Engineer: What surface of the target does this nanobody cover, and what is the target?

Analyst: It covers a helix face mixing charged and hydrophobic side chains, plus neighbouring strands, on a Clostridiaceae protein of the pyridine nucleotide-disulphide oxidoreductase family. The structures are computed, and every effect on binding is a judgement from how a prediction model rates the interface, not a measurement.

Engineer: Here is the target, possibly just one domain of the protein: MIKEKVLDLANHISNKKRGSKNEIKATDPEYMILELVVTNEMAEVALCMEIRKKVTAKEIAPLCGKALEETTKRLLELAEAGVCFVNQVDGIDIFWYDTWVPGIMEMMVNNKKNVKKYPQIARAFEAYGRVR

And here is the starting nanobody, our first template: DVQLQASGGGSVQAGGSLRLSCVASQNNISNFIVGWYRQVPGSQRERVALIINDSLLYAGSVEGRFTISRDNAKNSIYLQMNNLKPEDSAVYYCRALREKSYWGQGTQVTVSS

Here is the predicted structure of the unmutated complex.
């Protein structure tokens, strides 16, 4: 079963739209790597972010129409999954994500626990290198 | 619906160690994001360490010196604090997060030079 919001996110990160000629499809490595570790609930929050734009949970929560605590949980999950960076500035957590390379593909393939748990990560990274 | 009780704070000299504990009651916290924050007067609470699923996330200022752990059988969260510095002085709060946050009452850590 396709995670529809995760497929939306794969297109969003690629600066593409579903239904367009150059869309990211569920058979593409971008979706294949995200769906291993991202839920639709996590993707709903990430879709409210812009590539390379640093945000706090407080800034994003109203954009997603979600409570601050749920937004915070999803951002932390995205960081643990290797999709988002997290850093502290003046004690406040700041979140952002980059593109695929440099960015999400490299973060996921360099996470030894995830690569061991999801051997599909290495295959998706290899496939991405062939087609992109 | 979760009550958190923090303990283990105190006064130590720089370079010393402390171990913080946080015990949950009223409900099990094994599936929560859990961790420790700290606060000095006049500032917001800042993240020190979290457990997110099976992964650990540390503030850069404490990485290599602090170790977060949990014991699900005891419904408890711990923070081992080694090589303490004066800038680690703060009130430390445990947090359990799912749909909302539950906070412990805080435990004071004071590190003298």
């Amino acid at each position: 079963m396709i995670k529809e919001k995760v497929l939306d996110l794969a297109n969003h990160i690629s600066n593409k739209k579903r239904g367009s000629k150059n869309e990211i499809k569920a058979t593409d490595p971008e979706y294949m790597i995200l769906e291993l570790v991202v839920t639709n609930e996590m993707a709903e929050v990430a879709l409210c972010m812009e590539i390379r734009k640093k945000v706090t949970a407080k800034e994003i929560a109203p954009l997603c129409g979600k409570a601050l605590e749920e937004t915070t949980k999803r951002l932390l999950e995205l960081a643990e999954a290797g999709v988002c960076f997290v850093n502290q500035v003046d004690g406040i957590d700041i979140f952002w994500y980059d593109t695929w390379v440099p960015g999400i593909m490299e973060m996921m393939v360099n996470n030894k626990k995830n690569v061991k748990k999801y051997p599909q990560i290495a295959r998706a990274f290899e496939a991405y290198g062939r087609v992109r | 619906d979760v009550q958190l009780q923090a303990s283990g704070g105190g006064s130590v000299q720089a370079g010393g160690s402390l171990r913080l504990s946080c015990v949950a009651s009223q409900n099990n916290i094994s599936n929560f994001i859990v961790g420790w924050y700290r606060q000095v007067p006049g500032s917001q609470r800042e993240r020190v360490a979290l457990i997110i699923n099976d992964s650990l996330l540390y503030a850069g200022s404490v990485e290599g010196r602090f170790t977060i752990s949990r014991d699900n059988a005891k419904n408890s969260i711990y923070l081992q604090m080694n090589n303490l510095k004066p800038e680690d002085s703060a009130v430390y709060y445990c947090r359990a997060l799912r749909e909302k946050s539950y906070w412990g009452q805080g435990t004071q850590v004071t590190v003298s030079s």

Numbering runs sequentially along each chain, with no antibody scheme. What does p.Leu97Phe in CDR3 do?

Analyst: It ranks far worse. The binder's Leu97 rests against target Glu69 and Lys73, whose side chains offer nonpolar stems beneath their charged tips. With phenylalanine, the model finds no reliable placement for the binder, so there are no new contacts to read. A rigid ring may fit those stems less well than leucine.

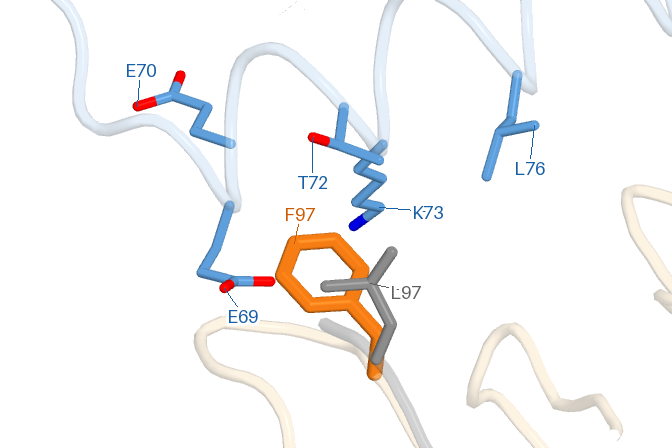
The p.Leu97Phe mutation is overlaid on the template's pose near target Glu69 and Lys73, with the old side chain gray, the new one orange and target residues blue. These views use one predicted model apiece and draw its polar contacts as dashes; the discussion ignores those that don't recur across predictions.

Engineer: How about p.Ser55Asn in CDR2?

Analyst: That design comes out far behind in the prediction. Ser55 sits against target Glu80 and hydrogen bonds to it, whereas the asparagine version has no dependable pose. An amide can donate hydrogen bonds too, but it probably needs more room and a different geometry.

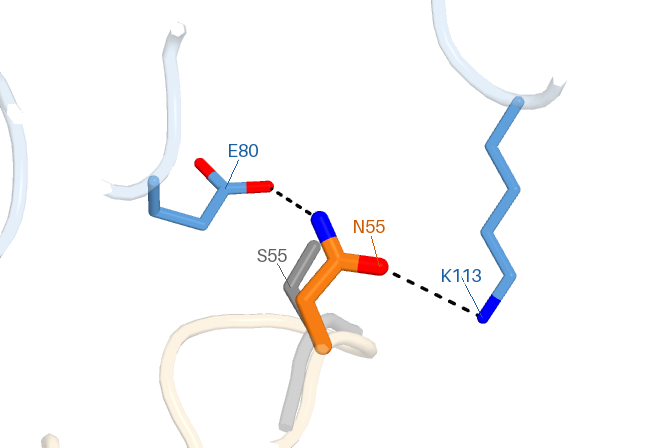
The p.Ser55Asn mutation is shown with target Glu80 and Lys113.

Engineer: What if CDR3 takes a negative charge, with p.Leu97Glu?

Analyst: The ranking is much worse, and the docking becomes uncertain. Glutamate could in principle pair with target Lys73, but it would also lie near Glu69. It likely gives up leucine's hydrophobic contact while inviting repulsion.

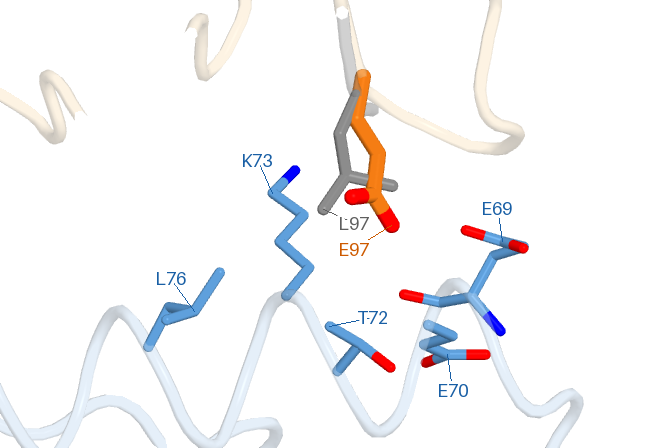
The p.Leu97Glu mutation is superimposed on the template's pose beside target Glu69, Glu70 and Lys73.

Engineer: And p.Ile52Tyr, in CDR2?

Analyst: It falls far behind in the prediction. Ile52 nestles against target Leu76 and Glu80, and with tyrosine the model cannot settle on a binding mode. The long aromatic side chain may be too bulky for that spot on the helix.

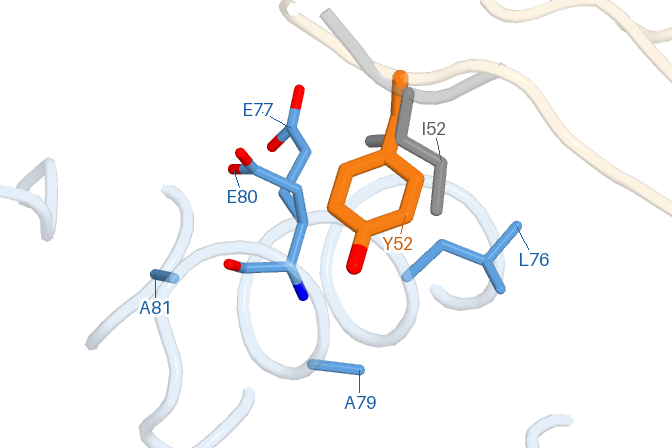
The p.Ile52Tyr mutation is laid onto the template's pose near target Leu76, Glu77 and Glu80.

Engineer: What happens in CDR1 with p.Ile33Arg?

Analyst: This design ranks far worse. Ile33 leans on target Lys73 and Leu76, while the arginine variant yields no trustworthy complex. Presumably a positive charge is a poor neighbour for that lysine and poor cover for the leucine.

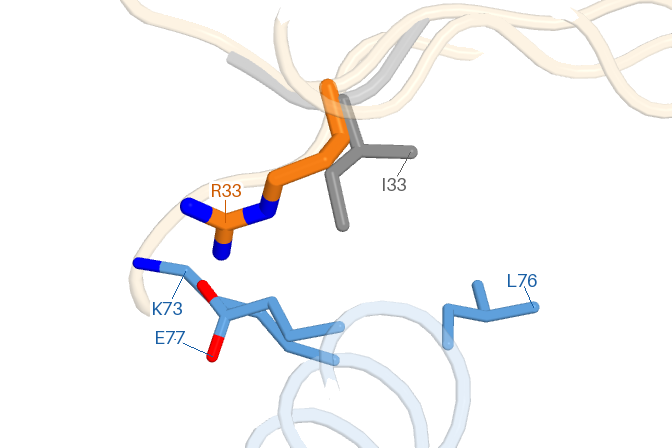
The p.Ile33Arg mutation is overlaid on the template's pose with target Lys73, Leu76 and Glu77.

Engineer: How does p.Leu57Val in CDR2 fare?

Analyst: It comes out behind by a wide margin. Leu57 reaches target Val86, on a strand, and the valine design cannot be placed with confidence. Valine is still hydrophobic but a carbon shorter, so it may fail to span the gap.

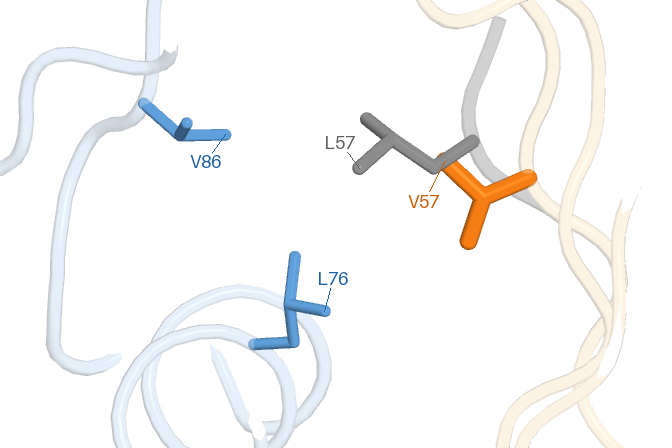
The p.Leu57Val mutation appears with target Leu76 and Val86.

Engineer: Back at the CDR2 serine, what about p.Ser55His?

Analyst: Histidine ranks much worse and leaves the pose unresolved. Like asparagine, it is a larger potential donor replacing the hydroxyl that bonds to target Glu80. Together they suggest that small size matters here as well as polarity.

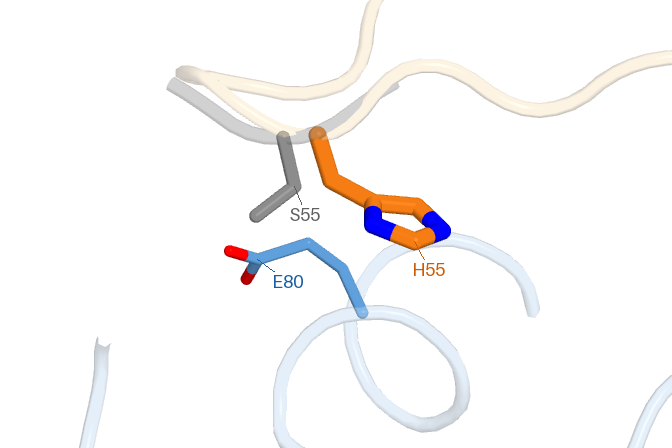
The p.Ser55His mutation is drawn beside target Glu80.

Engineer: What does the prediction make of p.Leu50Val, also in CDR2?

Analyst: It puts that design far behind. Leu50 joins Ile33 and Ile52 around target Leu76, forming a hydrophobic cluster. No convincing arrangement emerges with valine, perhaps because the shorter side chain leaves a hollow in that cluster.

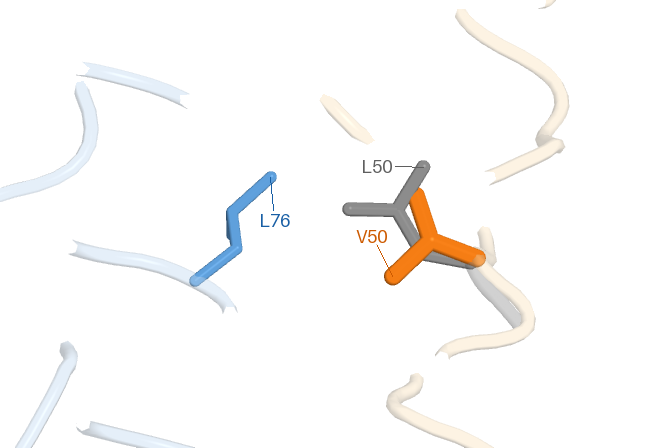
The p.Leu50Val mutation is shown next to target Leu76.

Engineer: And p.Asn53Gln in the same loop?

Analyst: It ranks far worse. Asn53 only grazes target Glu80, yet glutamine leaves the model unsure where the binder sits. That faint contact does not explain so large a drop.

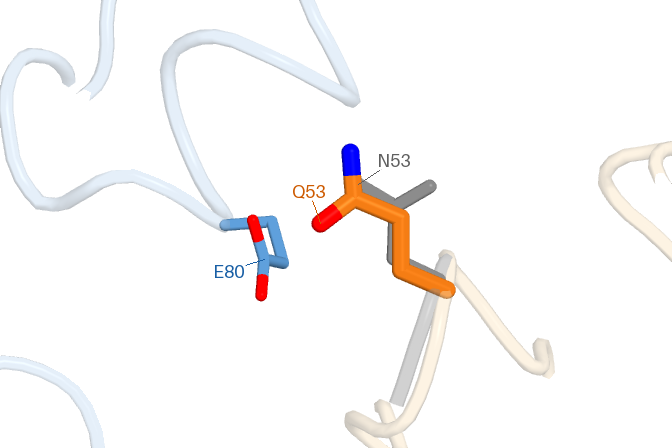
The p.Asn53Gln mutation is pictured with target Glu80.

Engineer: What is the result for p.Arg95Asn in CDR3?

Analyst: The design lands far behind in the prediction, without a credible pose. The template's Arg95 forms a salt bridge with target Glu69. Short, neutral asparagine cannot reproduce it, which may contribute, though the mutation could also disturb the base of the loop.

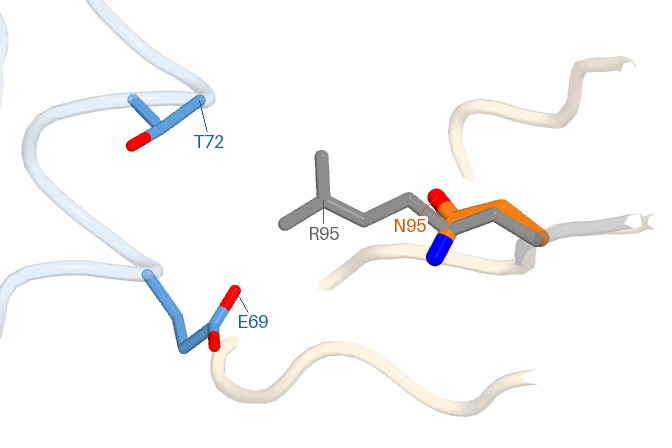
The p.Arg95Asn mutation is shown with target Glu69 and Thr72.

Engineer: Further along CDR3, how does p.Ser101Leu do?

Analyst: Much worse, by the ranking. Ser101 hydrogen bonds to target Glu69, and the leucine version has no well-defined docking. Leucine offers no side-chain donor and might crowd the carboxylate with nonpolar bulk.

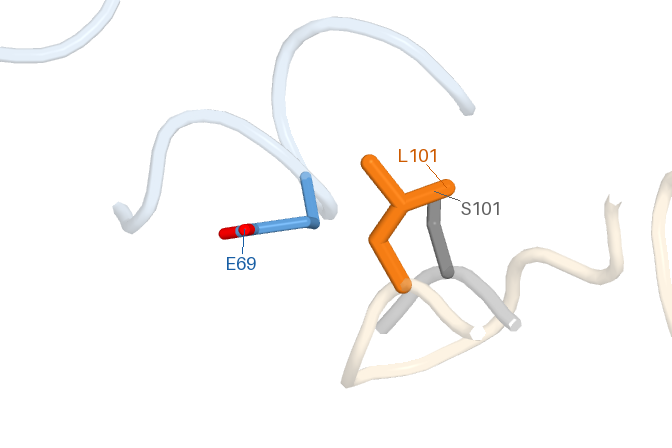
The p.Ser101Leu mutation appears beside target Glu69.

Engineer: What about a positive charge in that loop, with p.Leu97Lys?

Analyst: It comes out far behind, again with an uncertain placement. Lysine might attract target Glu69, but it would face Lys73 too. Since a ring and both charges all fare poorly, I infer that leucine's shape and neutrality suit the space between those residues.

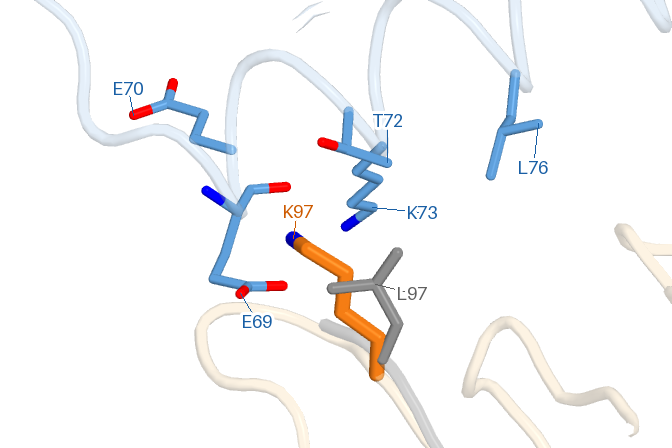
The p.Leu97Lys mutation is superimposed on the template's pose near target Glu69, Thr72 and Lys73.

Engineer: And in CDR2, p.Asn53Arg?

Analyst: That design ranks far better and becomes the template. Where asparagine merely brushed target Glu80, Arg53 forms a salt bridge with it, lies along Glu77 and Glu80, and hydrogen bonds to the Glu77 backbone. Glutamine also adds length but fares poorly, so the gain probably comes from arginine's greater reach combined with a positive charge that suits this acidic patch.

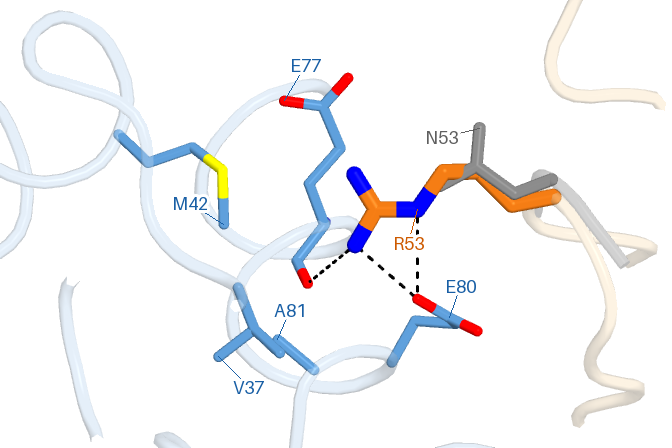
The p.Asn53Arg mutation is drawn with target Glu77, Glu80 and Ala81.

Engineer: With Arg53 in place, what does p.Arg98Asp in CDR3 do?

Analyst: It comes out ahead in the prediction, and the template now carries both mutations. Arg98 makes only glancing contact with target Lys73, a like charge, whereas Asp98 forms a salt bridge with it. Meanwhile the binder's Arg95 salt bridge and Ser101 hydrogen bond to target Glu69 both disappear. The new pairing apparently outweighs them, so losing those bonds may not be the whole reason that mutating Arg95 or Ser101 ranks so poorly.

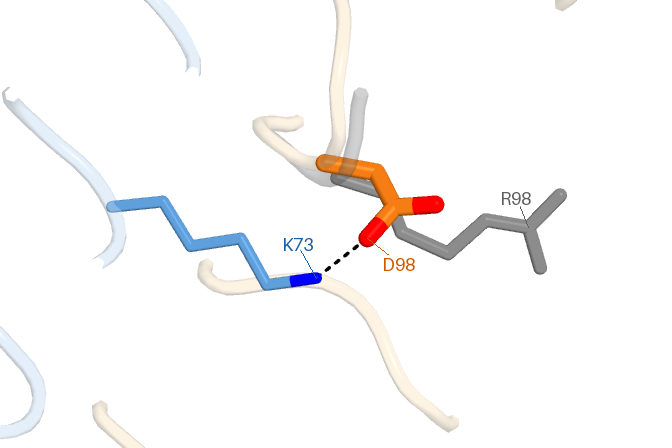
The p.Arg98Asp mutation is shown beside target Lys73.

Engineer: How does p.Ile33Arg fare on this template?

Analyst: It ranks far worse here too, so the template keeps isoleucine. Ile33 still rests on target Lys73 and Leu76, and arginine again leaves no reliable pose. The added salt bridges evidently do not make up for a charge at this hydrophobic contact.

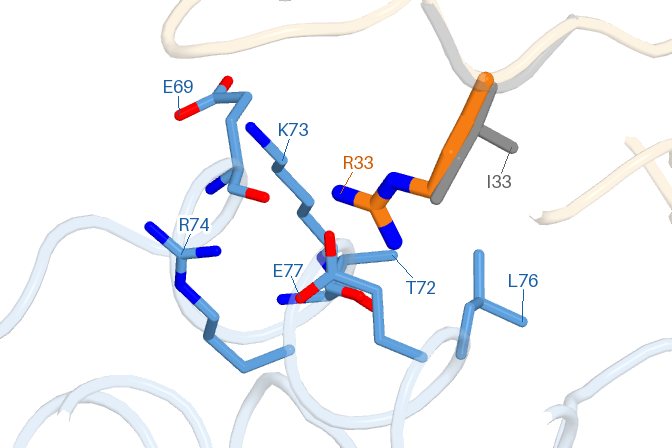
The p.Ile33Arg mutation is overlaid on the current template's pose near target Lys73, Arg74 and Leu76.

Engineer: Which design is best overall?

Analyst: The one combining p.Asn53Arg and p.Arg98Asp, which ranks far better than the start and has a confidently predicted interface: DVQLQASGGGSVQAGGSLRLSCVASQNNISNFIVGWYRQVPGSQRERVALIIRDSLLYAGSVEGRFTISRDNAKNSIYLQMNNLKPEDSAVYYCRALDEKSYWGQGTQVTVSS

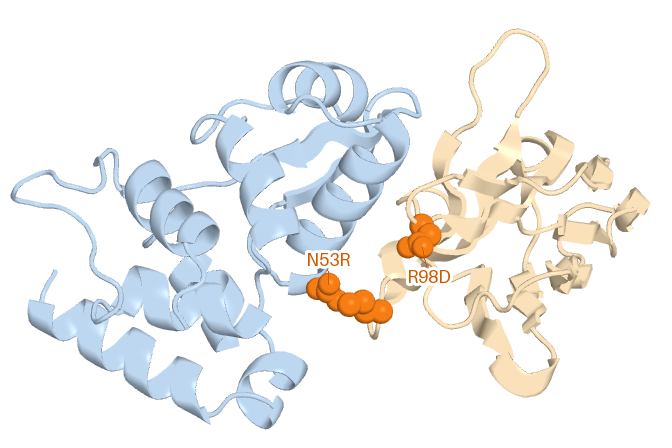
The whole final complex shows the target in pale blue, the binder in pale orange and the side chains that differ from the start as orange spheres.

Engineer: So what does this target want from a binder?

Analyst: The predictions favor close-fitting aliphatic side chains at the centre: the binder's Ile33, Leu50 and Ile52 around target Leu76, Leu57 against Val86, and Leu97 along Glu69, Thr72 and Lys73.

Around them, they favor complementary polar groups. Target Glu80 takes a long, positive Arg53 and a small Ser55 hydroxyl, while target Lys73 takes an acidic Asp98. In the final model, the binder's Glu99 also pairs with target Lys73 and Arg74, despite lying near Glu70. Framework Arg47 engages target Gln88 and Asp93, and the binder's Asp54 bonds to Lys113, though none of those three binder positions is tested by mutation.

The predictions argue against charge at binder positions 33 and 97, aromatic rings at 52 and 97, shortening the leucines at 50 and 57, and enlarging Ser55. Glutamine at 53, asparagine at 95 and leucine at 101 also rank poorly. What they reward is keeping the hydrophobic contacts intact and giving lightly engaged positions a charge opposite to their neighbour on the target.